# Nanobody mutations at the interface with a Microbacterium DUF7574 protein

Target, a DUF7574 domain-containing protein from an unclassified Microbacterium: MSTLDDHYIQFEGSDDLDFVPVVDVDLGESYEWDEFHAWYSPSRRAYFWASGAGCSCNSFADDLRSLDDFENGRARADVMAALNRYFDGQYYDRSQQRADALYTVNAFRPTEATR

Starting nanobody (VHH): EVQLVESGGGVVQPGGSLRLSCVASRIDSGIFRMAWYRQTPGNQRDWLATINSNGRTNYADSVKGRFTVSRDNAKNTVYLQMNSLRPEDTALYYCRDFKYYYWGQGTLVTVSS

Backbone model:
Amino acid sequence: MSTLDDHYIQFEGSDDLDFVPVVDVDLGESYEWDEFHAWYSPSRRAYFWASGAGCSCNSFADDLRSLDDFENGRARADVMAALNRYFDGQYYDRSQQRADALYTVNAFRPTEATR
Amino acid sequence: EVQLVESGGGVVQPGGSLRLSCVASRIDSGIFRMAWYRQTPGNQRDWLATINSNGRTNYADSVKGRFTVSRDNAKNTVYLQMNSLRPEDTALYYCRDFKYYYWGQGTLVTVSS
Repeated sequence: MSTLDDHYIQFEGSDDLDFVPVVDVDLGESYEWDEFHAWYSPSRRAYFWASGAGCSCNSFADDLRSLDDFENGRARADVMAALNRYFDGQYYDRSQQRADALYTVNAFRPTEATR
Repeated sequence: EVQLVESGGGVVQPGGSLRLSCVASRIDSGIFRMAWYRQTPGNQRDWLATINSNGRTNYADSVKGRFTVSRDNAKNTVYLQMNSLRPEDTALYYCRDFKYYYWGQGTLVTVSS
């Protein structure tokens, strides 16, 4: 099951992507949203992630209209570094959400995703 | 190391215009997704606009039609053109990148008669 559909992400070719969910972070409060999401593609042997921010007037999916709108890297460490930078840049203290997100990425097993 | 530097703030009368710039320090990868925020004393930072690497934009309802974000990838710069300024636009304006997640130091905009 692809989490692209769970985030209402649709663009030309997106239905053909073999993205397996790795981590979902939603730091939204009040009418604003601030999100980070990551996936693993077994066929590409790579992680993909994206982040964004906005208000109730738009959504995370509005910023994702092609693969070029995602960052990518081949190693779990690339996602871990991106997550740490994302949390370092947060205005409010998000230590528990950071710990939970890092734990989730660290527990992900890409070899099981390729089976 | 990536640094973001905002500039272009100043004092302007209601109805006036200003153009803000956000310059990223030179690194190999260039700029990615960028956003503008603003903050008044004692309040949260408010998201205003996002520009994606291919130029697509989204705006908060409070500024849509008055503010325009643009980018110059050759200069690693993002702009915020602010028109029809109002006293409530008085704030410290920040840019934020969505690859390295740095913030600039902010540039002050004051709209007053």

Numbering is sequential along each chain rather than by an antibody scheme. The site centres on the target's Ser51, Gly52 and Ala53, small strand residues covered by nanobody Phe98. An acidic patch of target Asp63, Asp68, Asp69 and Glu71 faces CDR1 and CDR2. CDR3 reaches target Asp34, Glu71, Arg85 and Tyr86, and framework residues extend the interface.

All effects on binding given here, like the structures, are computed predictions rather than laboratory measurements. Each mutant of the nanobody is made from and compared with the baseline, the best design so far.

## Tyr59Arg + Tyr100Thr

Tyr59Arg + Tyr100Thr is predicted to bind more weakly than the starting design. Before and after, position 59 only grazes target Cys57, and position 100 target Arg85, so the contacts do not explain the loss.

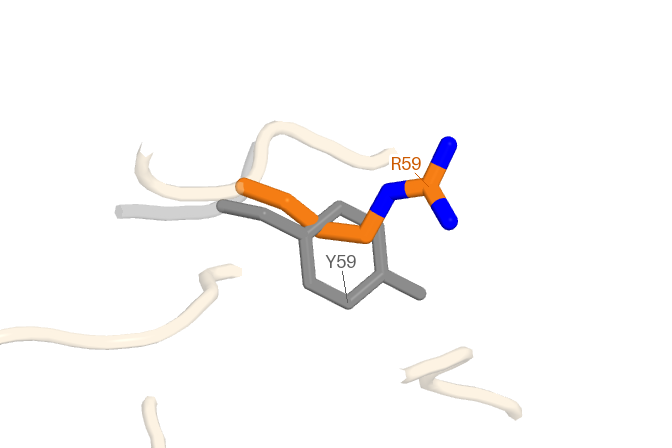
Tyr59Arg, with the old side chain gray and the new one orange; target residues, blue in close-ups, are too distant to appear here. Only one of the repeated predictions is pictured each time, with dashes for its possible hydrogen bonds; the description keeps to bonds found in a majority of the models.

## Asn52Gly + Asn54Arg

With Asn52Gly + Asn54Arg, predicted affinity falls sharply, and no reliable binding pose emerges. In CDR2, Asn52 hydrogen-bonds to target Asp63, while Asn54 has no consistent partner. Glycine removes the bonding side chain and may loosen the loop, though the arginine could also contribute.

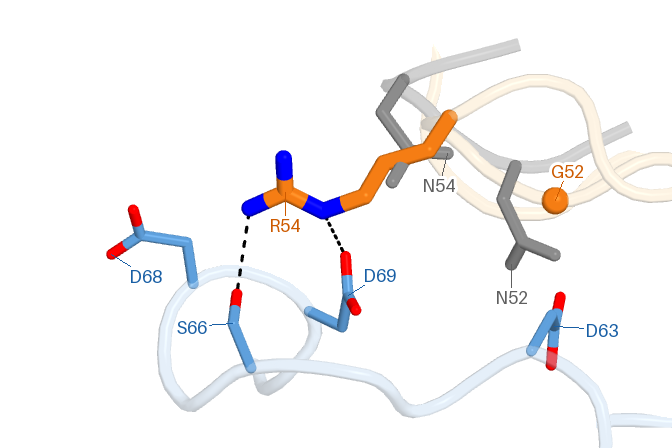
Asn52Gly and Asn54Arg with target Asp63, Ser66, Asp68 and Asp69.

## Asn52Lys + Lys99Arg

Asn52Lys + Lys99Arg is expected to be a much weaker binder, and its placement is uncertain. In the baseline, Asn52 bonds to target Asp63 and Lys99 lies against target Glu71. Positive charge would seem to suit both acids, so the trouble may be side-chain length or shape.

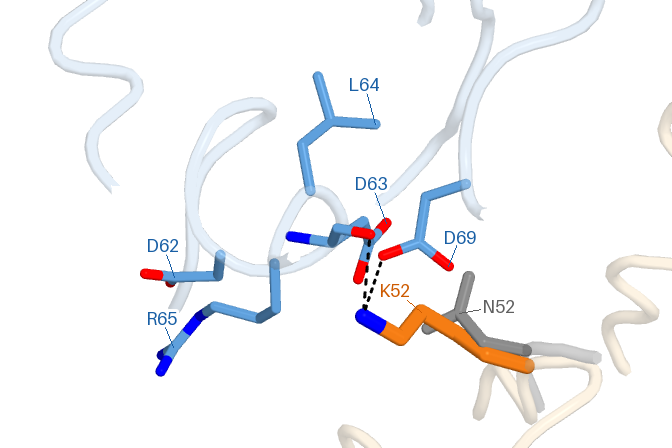
Asn52Lys with target Asp62, Asp63, Arg65 and Asp69.

## Arg56Tyr + Arg96Lys + Tyr101Leu

Arg56Tyr + Arg96Lys + Tyr101Leu is predicted to destabilize the complex. Salt bridges from Arg56 to target Asp69 and from Arg96 to target Asp34 disappear, although Lys96 keeps the charge. Leu101 still rests against target Arg85 and Tyr86 and adds Phe36 and Ala82, but cannot hydrogen-bond to Ser51. The pose shifts, and the new packing apparently fails to repay the lost polar contacts.

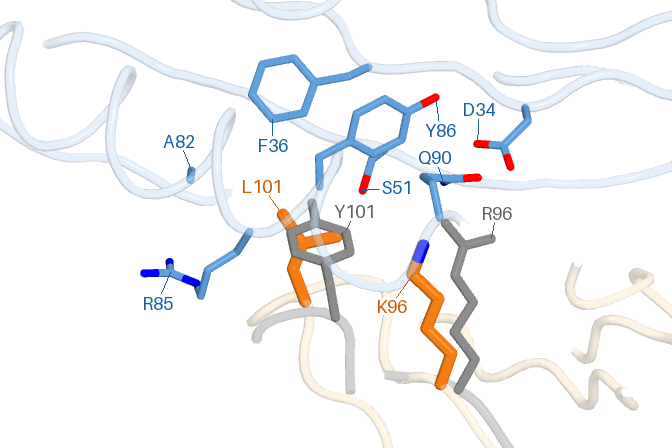
Tyr101Leu and Arg96Lys with target Asp34, Phe36, Ser51, Arg85 and Tyr86.

## Phe32Arg + Arg96Asn

Predicted affinity falls steeply for Phe32Arg + Arg96Asn, which cannot be placed with confidence. CDR1 gives up the ring that lies on target Asp69 and Glu71, and neutral Asn96 cannot form a salt bridge with target Asp34. Either loss could be responsible.

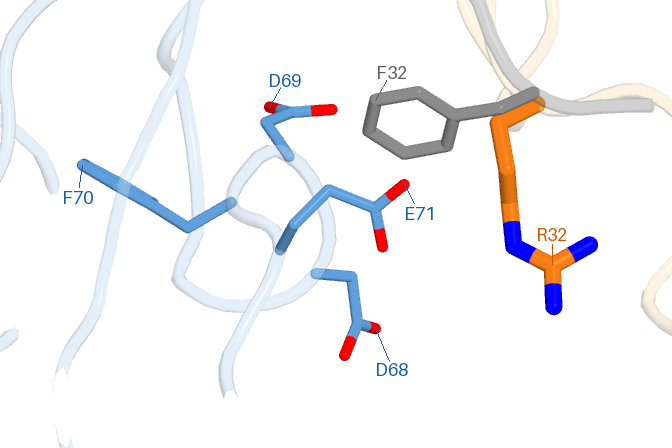
Phe32Arg, laid onto the baseline pose, with target Asp68, Asp69, Phe70 and Glu71.

## Phe98Asn + Tyr101Phe

Phe98Asn + Tyr101Phe is predicted to bind far more weakly, without a dependable pose. The target's Ser51 to Ala53 stretch offers a flat surface that probably suits a ring better than a small amide. Phe101 also lacks the hydroxyl with which tyrosine bonds to target Ser51.

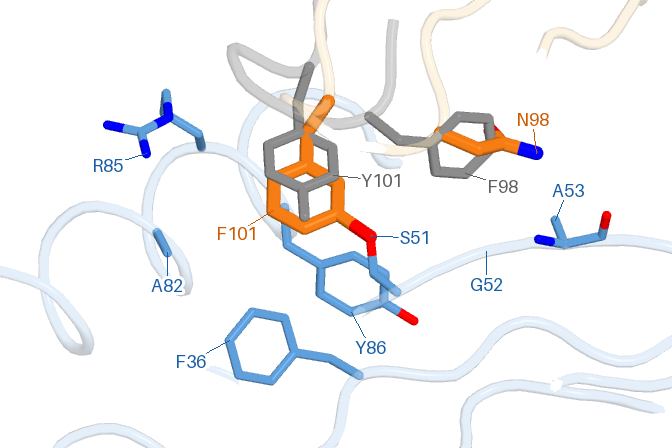
Phe98Asn and Tyr101Phe with target Ser51, Gly52, Ala53, Arg85 and Tyr86.

## Ser29Asp + Lys99His

Ser29Asp + Lys99His is expected to be a stronger binder and becomes the baseline. Like the lysine, His99 lies against target Glu71 and bonds through its own backbone to target Arg85, but it adds a hydrogen bond to Glu71. That bond plausibly helps, since position 29 stays out of contact. A close approach between the positive charges of nanobody Arg56 and target Arg65 also disappears.

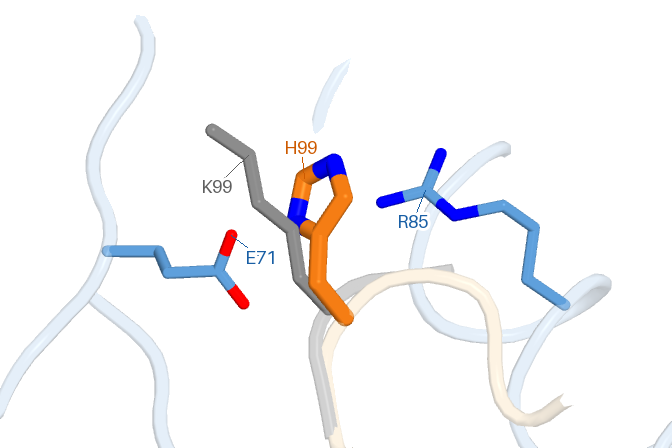
Lys99His with target Glu71 and Arg85.

## Arg96Ser + Phe98Glu

Arg96Ser + Phe98Glu is predicted to destabilize the complex severely, leaving its geometry uncertain. The mutations remove both the salt-bridge partner of target Asp34 and the ring over target Gly52. Burying a carboxylate against this already acidic target is probably costly too.

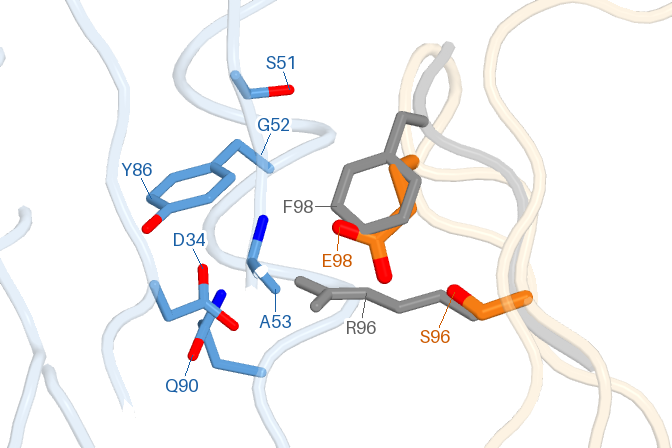
Arg96Ser and Phe98Glu, laid onto the baseline pose, with target Asp34, Ser51, Gly52 and Ala53.

## Asn52Met + Tyr101Trp

For Asn52Met + Tyr101Trp, predicted affinity falls a long way, and no trustworthy pose is found. Methionine cannot reproduce the hydrogen bond from Asn52 to target Asp63. Tryptophan lacks the hydroxyl for target Ser51 and may be too bulky beside target Arg85 and Tyr86.

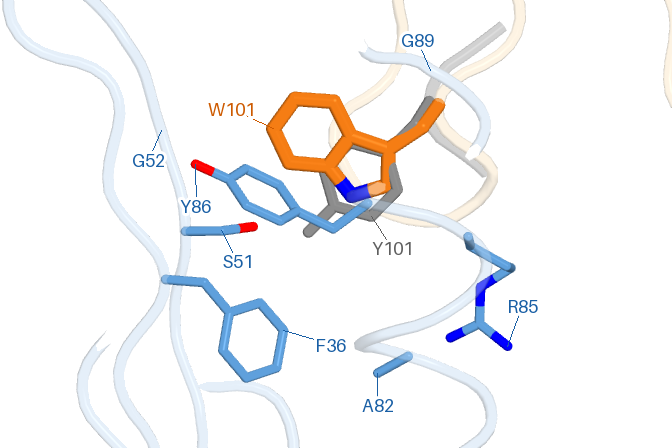
Tyr101Trp with target Phe36, Ser51, Arg85 and Tyr86.

## Asn52His + Phe98Leu + Tyr100Ser

Asn52His + Phe98Leu + Tyr100Ser is expected to be a far weaker binder. His52 stays against target Asp63 but moves its hydrogen bond to Asp69, and position 100 remains peripheral. Leu98 only brushes target Ser51 and Glu71, where phenylalanine covers Ser51 to Ala53. This suggests that hydrophobicity alone cannot replace the flat ring.

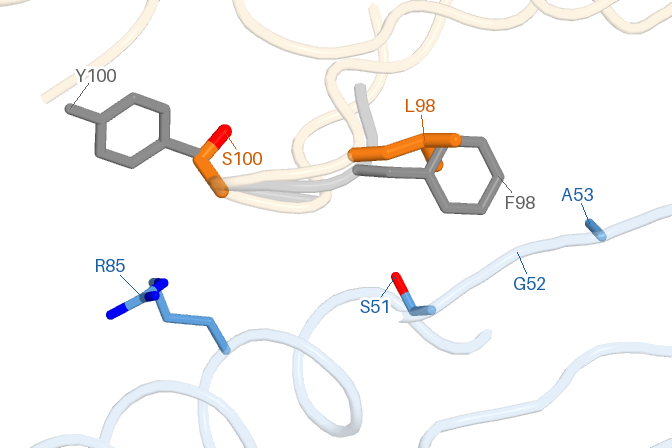
Phe98Leu and Tyr100Ser with target Ser51, Gly52, Ala53 and Arg85.

## Phe32Gly + Ser53Tyr

Phe32Gly + Ser53Tyr is predicted to bind more weakly. Gly32 loses the ring's packing against target Asp69 and Glu71, a likely cause. Tyr53 finds no lasting contact to compensate, whereas serine at least skims target Asp68 and Asp69. Nanobody Arg56 also comes close to the like charge of target Arg65 again.

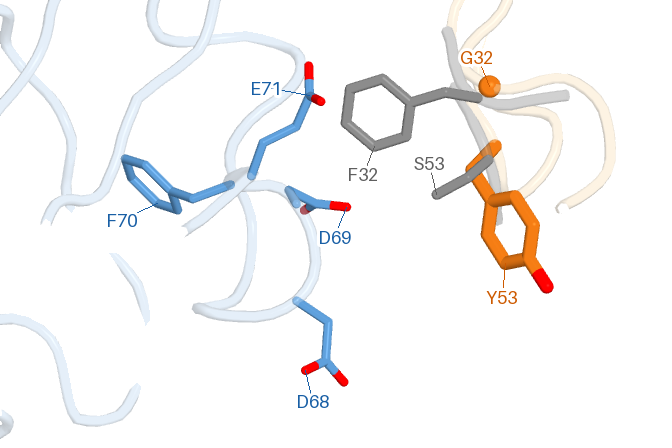
Phe32Gly and Ser53Tyr with target Asp68, Asp69, Phe70 and Glu71.

## Ile31Phe + His99Lys

Predicted affinity falls with Ile31Phe + His99Lys. Neither residue at 31 engages the target. The restored lysine still touches target Glu71, but the hydrogen bonds to Glu71 and Arg85 are gone. Since nanobody Asp29 is still present, this supports a role for His99, although Phe31 prevents a clean comparison.

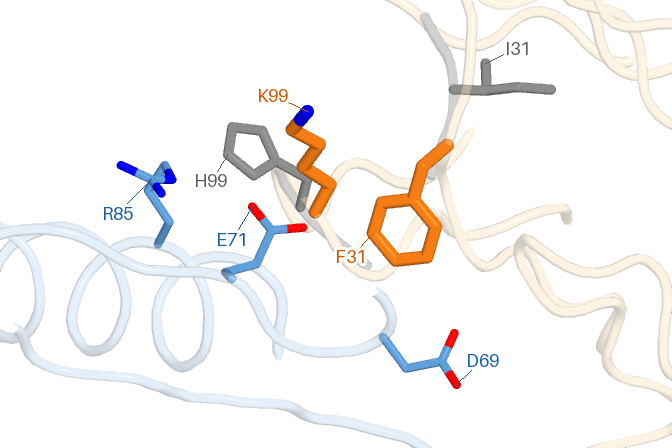
Ile31Phe and His99Lys with target Asp69, Glu71 and Arg85.

## Asn52Ser + Ser53Arg + Arg56Trp

Asn52Ser + Ser53Arg + Arg56Trp is predicted to stabilize the complex, and all three mutations join the baseline. Trp56 spreads across target Asp63, Arg65 and Asp69, replacing the salt bridge to Asp69 with a hydrogen bond. A broad, neutral ring may suit this mix of charges better than arginine does. Arg53 has no consistent partner, and Ser52 gives up the bond to target Asp63, which appears dispensable in this setting.

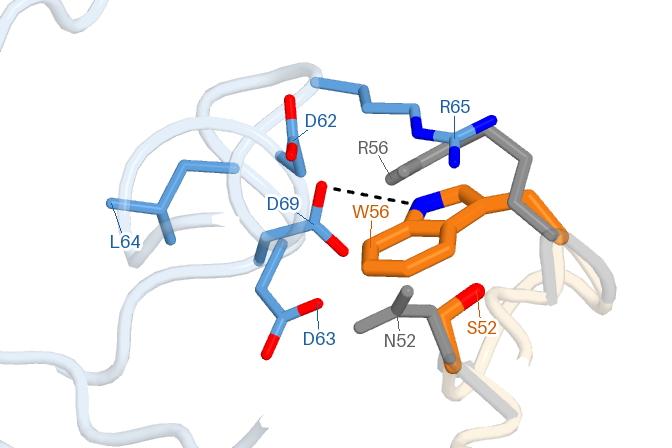
Arg56Trp and Asn52Ser with target Asp63, Arg65 and Asp69.

## Asn54Leu + Arg96Asn + Phe98Tyr

Asn54Leu + Arg96Asn + Phe98Tyr is expected to be a much weaker binder, with no well-defined pose. Asn54 is only at the fringe, near target Ser66 and Asp68. Likelier causes are the lost salt bridge from Arg96 to target Asp34, or a lack of room for the Tyr98 hydroxyl over the target strand.

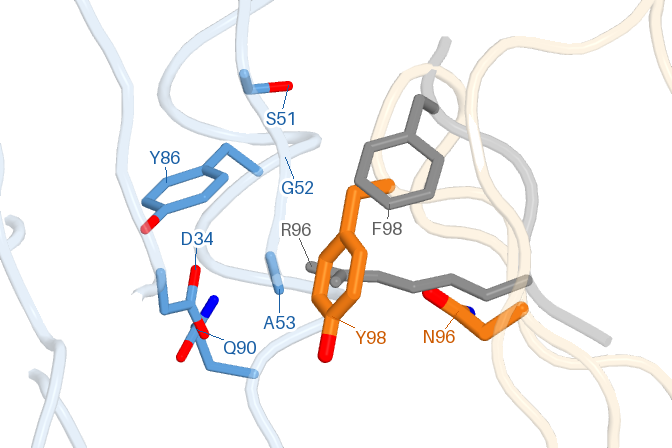
Phe98Tyr and Arg96Asn with target Asp34, Ser51, Gly52 and Ala53.

## Tyr100His + Tyr101Val

With Tyr100His + Tyr101Val, the nanobody is predicted to bind far more weakly. His100 loses only a glancing contact with target Arg85. Val101 still meets the target helix at Arg85, Tyr86 and Gly89 but no longer reaches Ser51, suggesting that helix packing alone is insufficient. Farther away, nanobody Trp56 lets go of target Asp69.

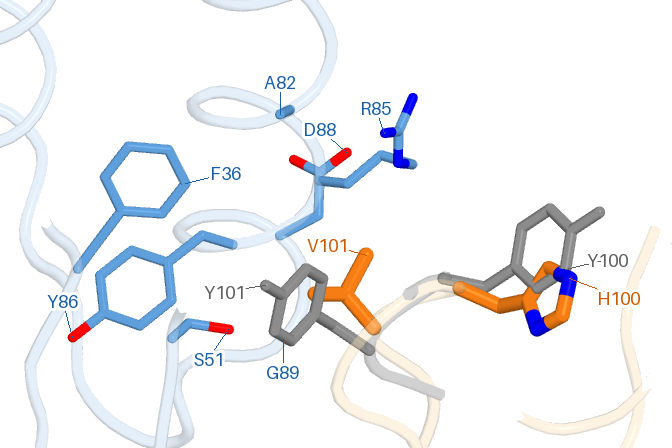
Tyr100His and Tyr101Val with target Ser51, Arg85, Tyr86 and Gly89.

## Trp56Ala + Tyr101Ile

Trp56Ala + Tyr101Ile is predicted to destabilize the complex greatly, and its orientation is unresolved. Alanine is too small to cover target Asp63, Arg65 and Asp69 as tryptophan does, and the isoleucine side chain cannot bond to target Ser51. Two separate regions probably suffer at once.

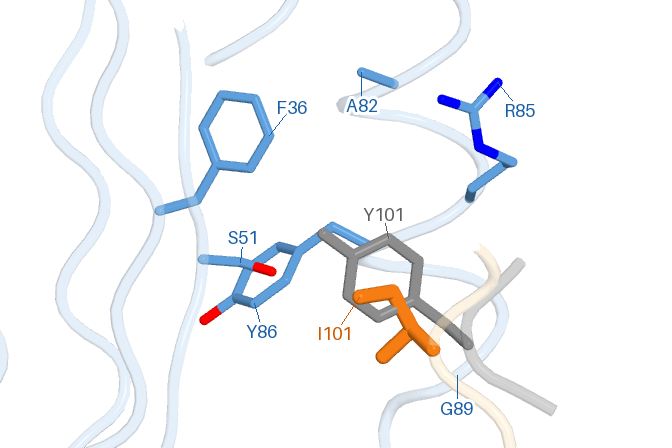
Tyr101Ile with target Phe36, Ser51, Arg85 and Tyr86.

## Arg33Tyr + His99Tyr

Predicted affinity falls sharply for Arg33Tyr + His99Tyr. Arg33 bonds to the target backbone at Ser51, Asp63 and Asp69 and forms a salt bridge with Asp69. Tyr33 touches target Gly52 and bonds to Asp63, but lacks the charge this acidic patch seems to prefer. Tyr99 loses the hydrogen bond to target Glu71, and Trp56 parts from target Asp63 and Asp69. A new salt bridge from Arg53 to target Glu71 apparently cannot compensate.

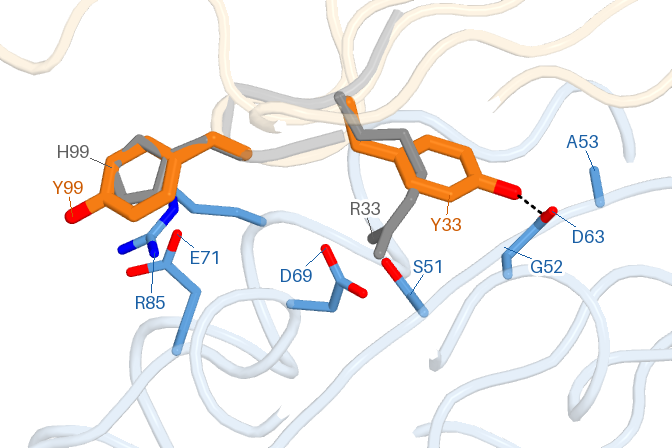
Arg33Tyr and His99Tyr with target Ser51, Asp63, Asp69, Glu71 and Arg85.

## Ile31Leu + Arg33Lys

Ile31Leu + Arg33Lys is predicted to bind more tightly and is carried forward. Lys33 keeps the bond to the backbone of target Ser51 and trades the arginine's other links for a salt bridge with target Asp63. Nanobody Asn54 gains a hydrogen bond to target Asp68, while position 31 remains out of contact. The gain may reflect a better fit to the acidic patch with the positive charge preserved.

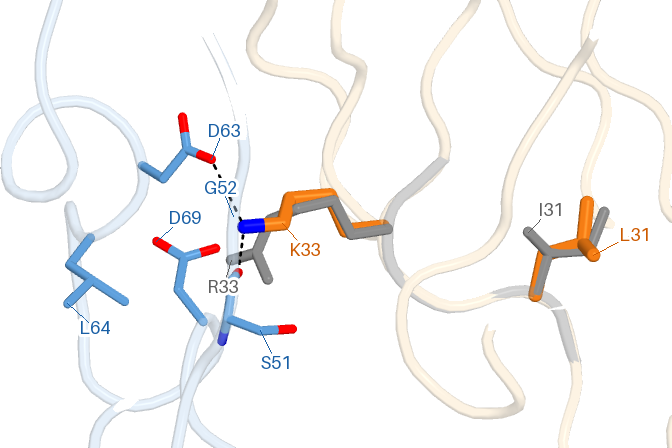
Arg33Lys and Ile31Leu with target Ser51, Gly52, Asp63 and Asp69.

## Ser29Asp + Ile31Leu + Arg33Lys + Asn52Ser + Ser53Arg + Arg56Trp + Lys99His

The best design overall carries these seven mutations and is expected to be a much stronger binder than the starting nanobody, with a confidently predicted interface.

Final sequence: EVQLVESGGGVVQPGGSLRLSCVASRIDDGLFKMAWYRQTPGNQRDWLATISRNGWTNYADSVKGRFTVSRDNAKNTVYLQMNSLRPEDTALYYCRDFHYYYWGQGTLVTVSS

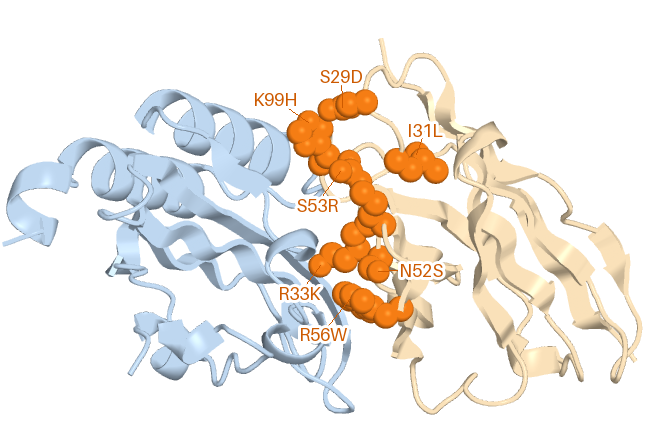
The final complex, with the target pale blue, the nanobody pale orange and the side chains that differ from the start as orange spheres.

## What the predictions favor

Every mutant combines mutations, so preferences at single positions are inferences. In CDR3, the predictions favor Arg96 paired with target Asp34, a flat Phe98 over target Ser51 to Ala53, and His99 hydrogen-bonded to target Glu71. Tyr101 both packs against the target helix and bonds to target Ser51. Every mutant that alters 96, 98 or 101 has lower predicted affinity, even when the replacement is conservative.

At the acidic patch, they favor a ring at 32 against target Glu71, a positive residue at 33, with lysine pairing with target Asp63, and tryptophan at 56 across target Asp63, Arg65 and Asp69. Position 52 appears to suit a small polar residue, asparagine or serine. The framework goes untested but keeps Trp47 on target Ala53 to Cys55, Arg45 on target Tyr91 and Trp103 bonded to the backbone of target Gly89.

The predictions argue against glycine or large residues at 52, against removing the charge at 33 or 96, and against shrinking the aromatic side chains at 32, 56, 98 and 101. Simply adding positive charge does not appear to be enough on this acidic target: the side chain also has to fit and reach a partner.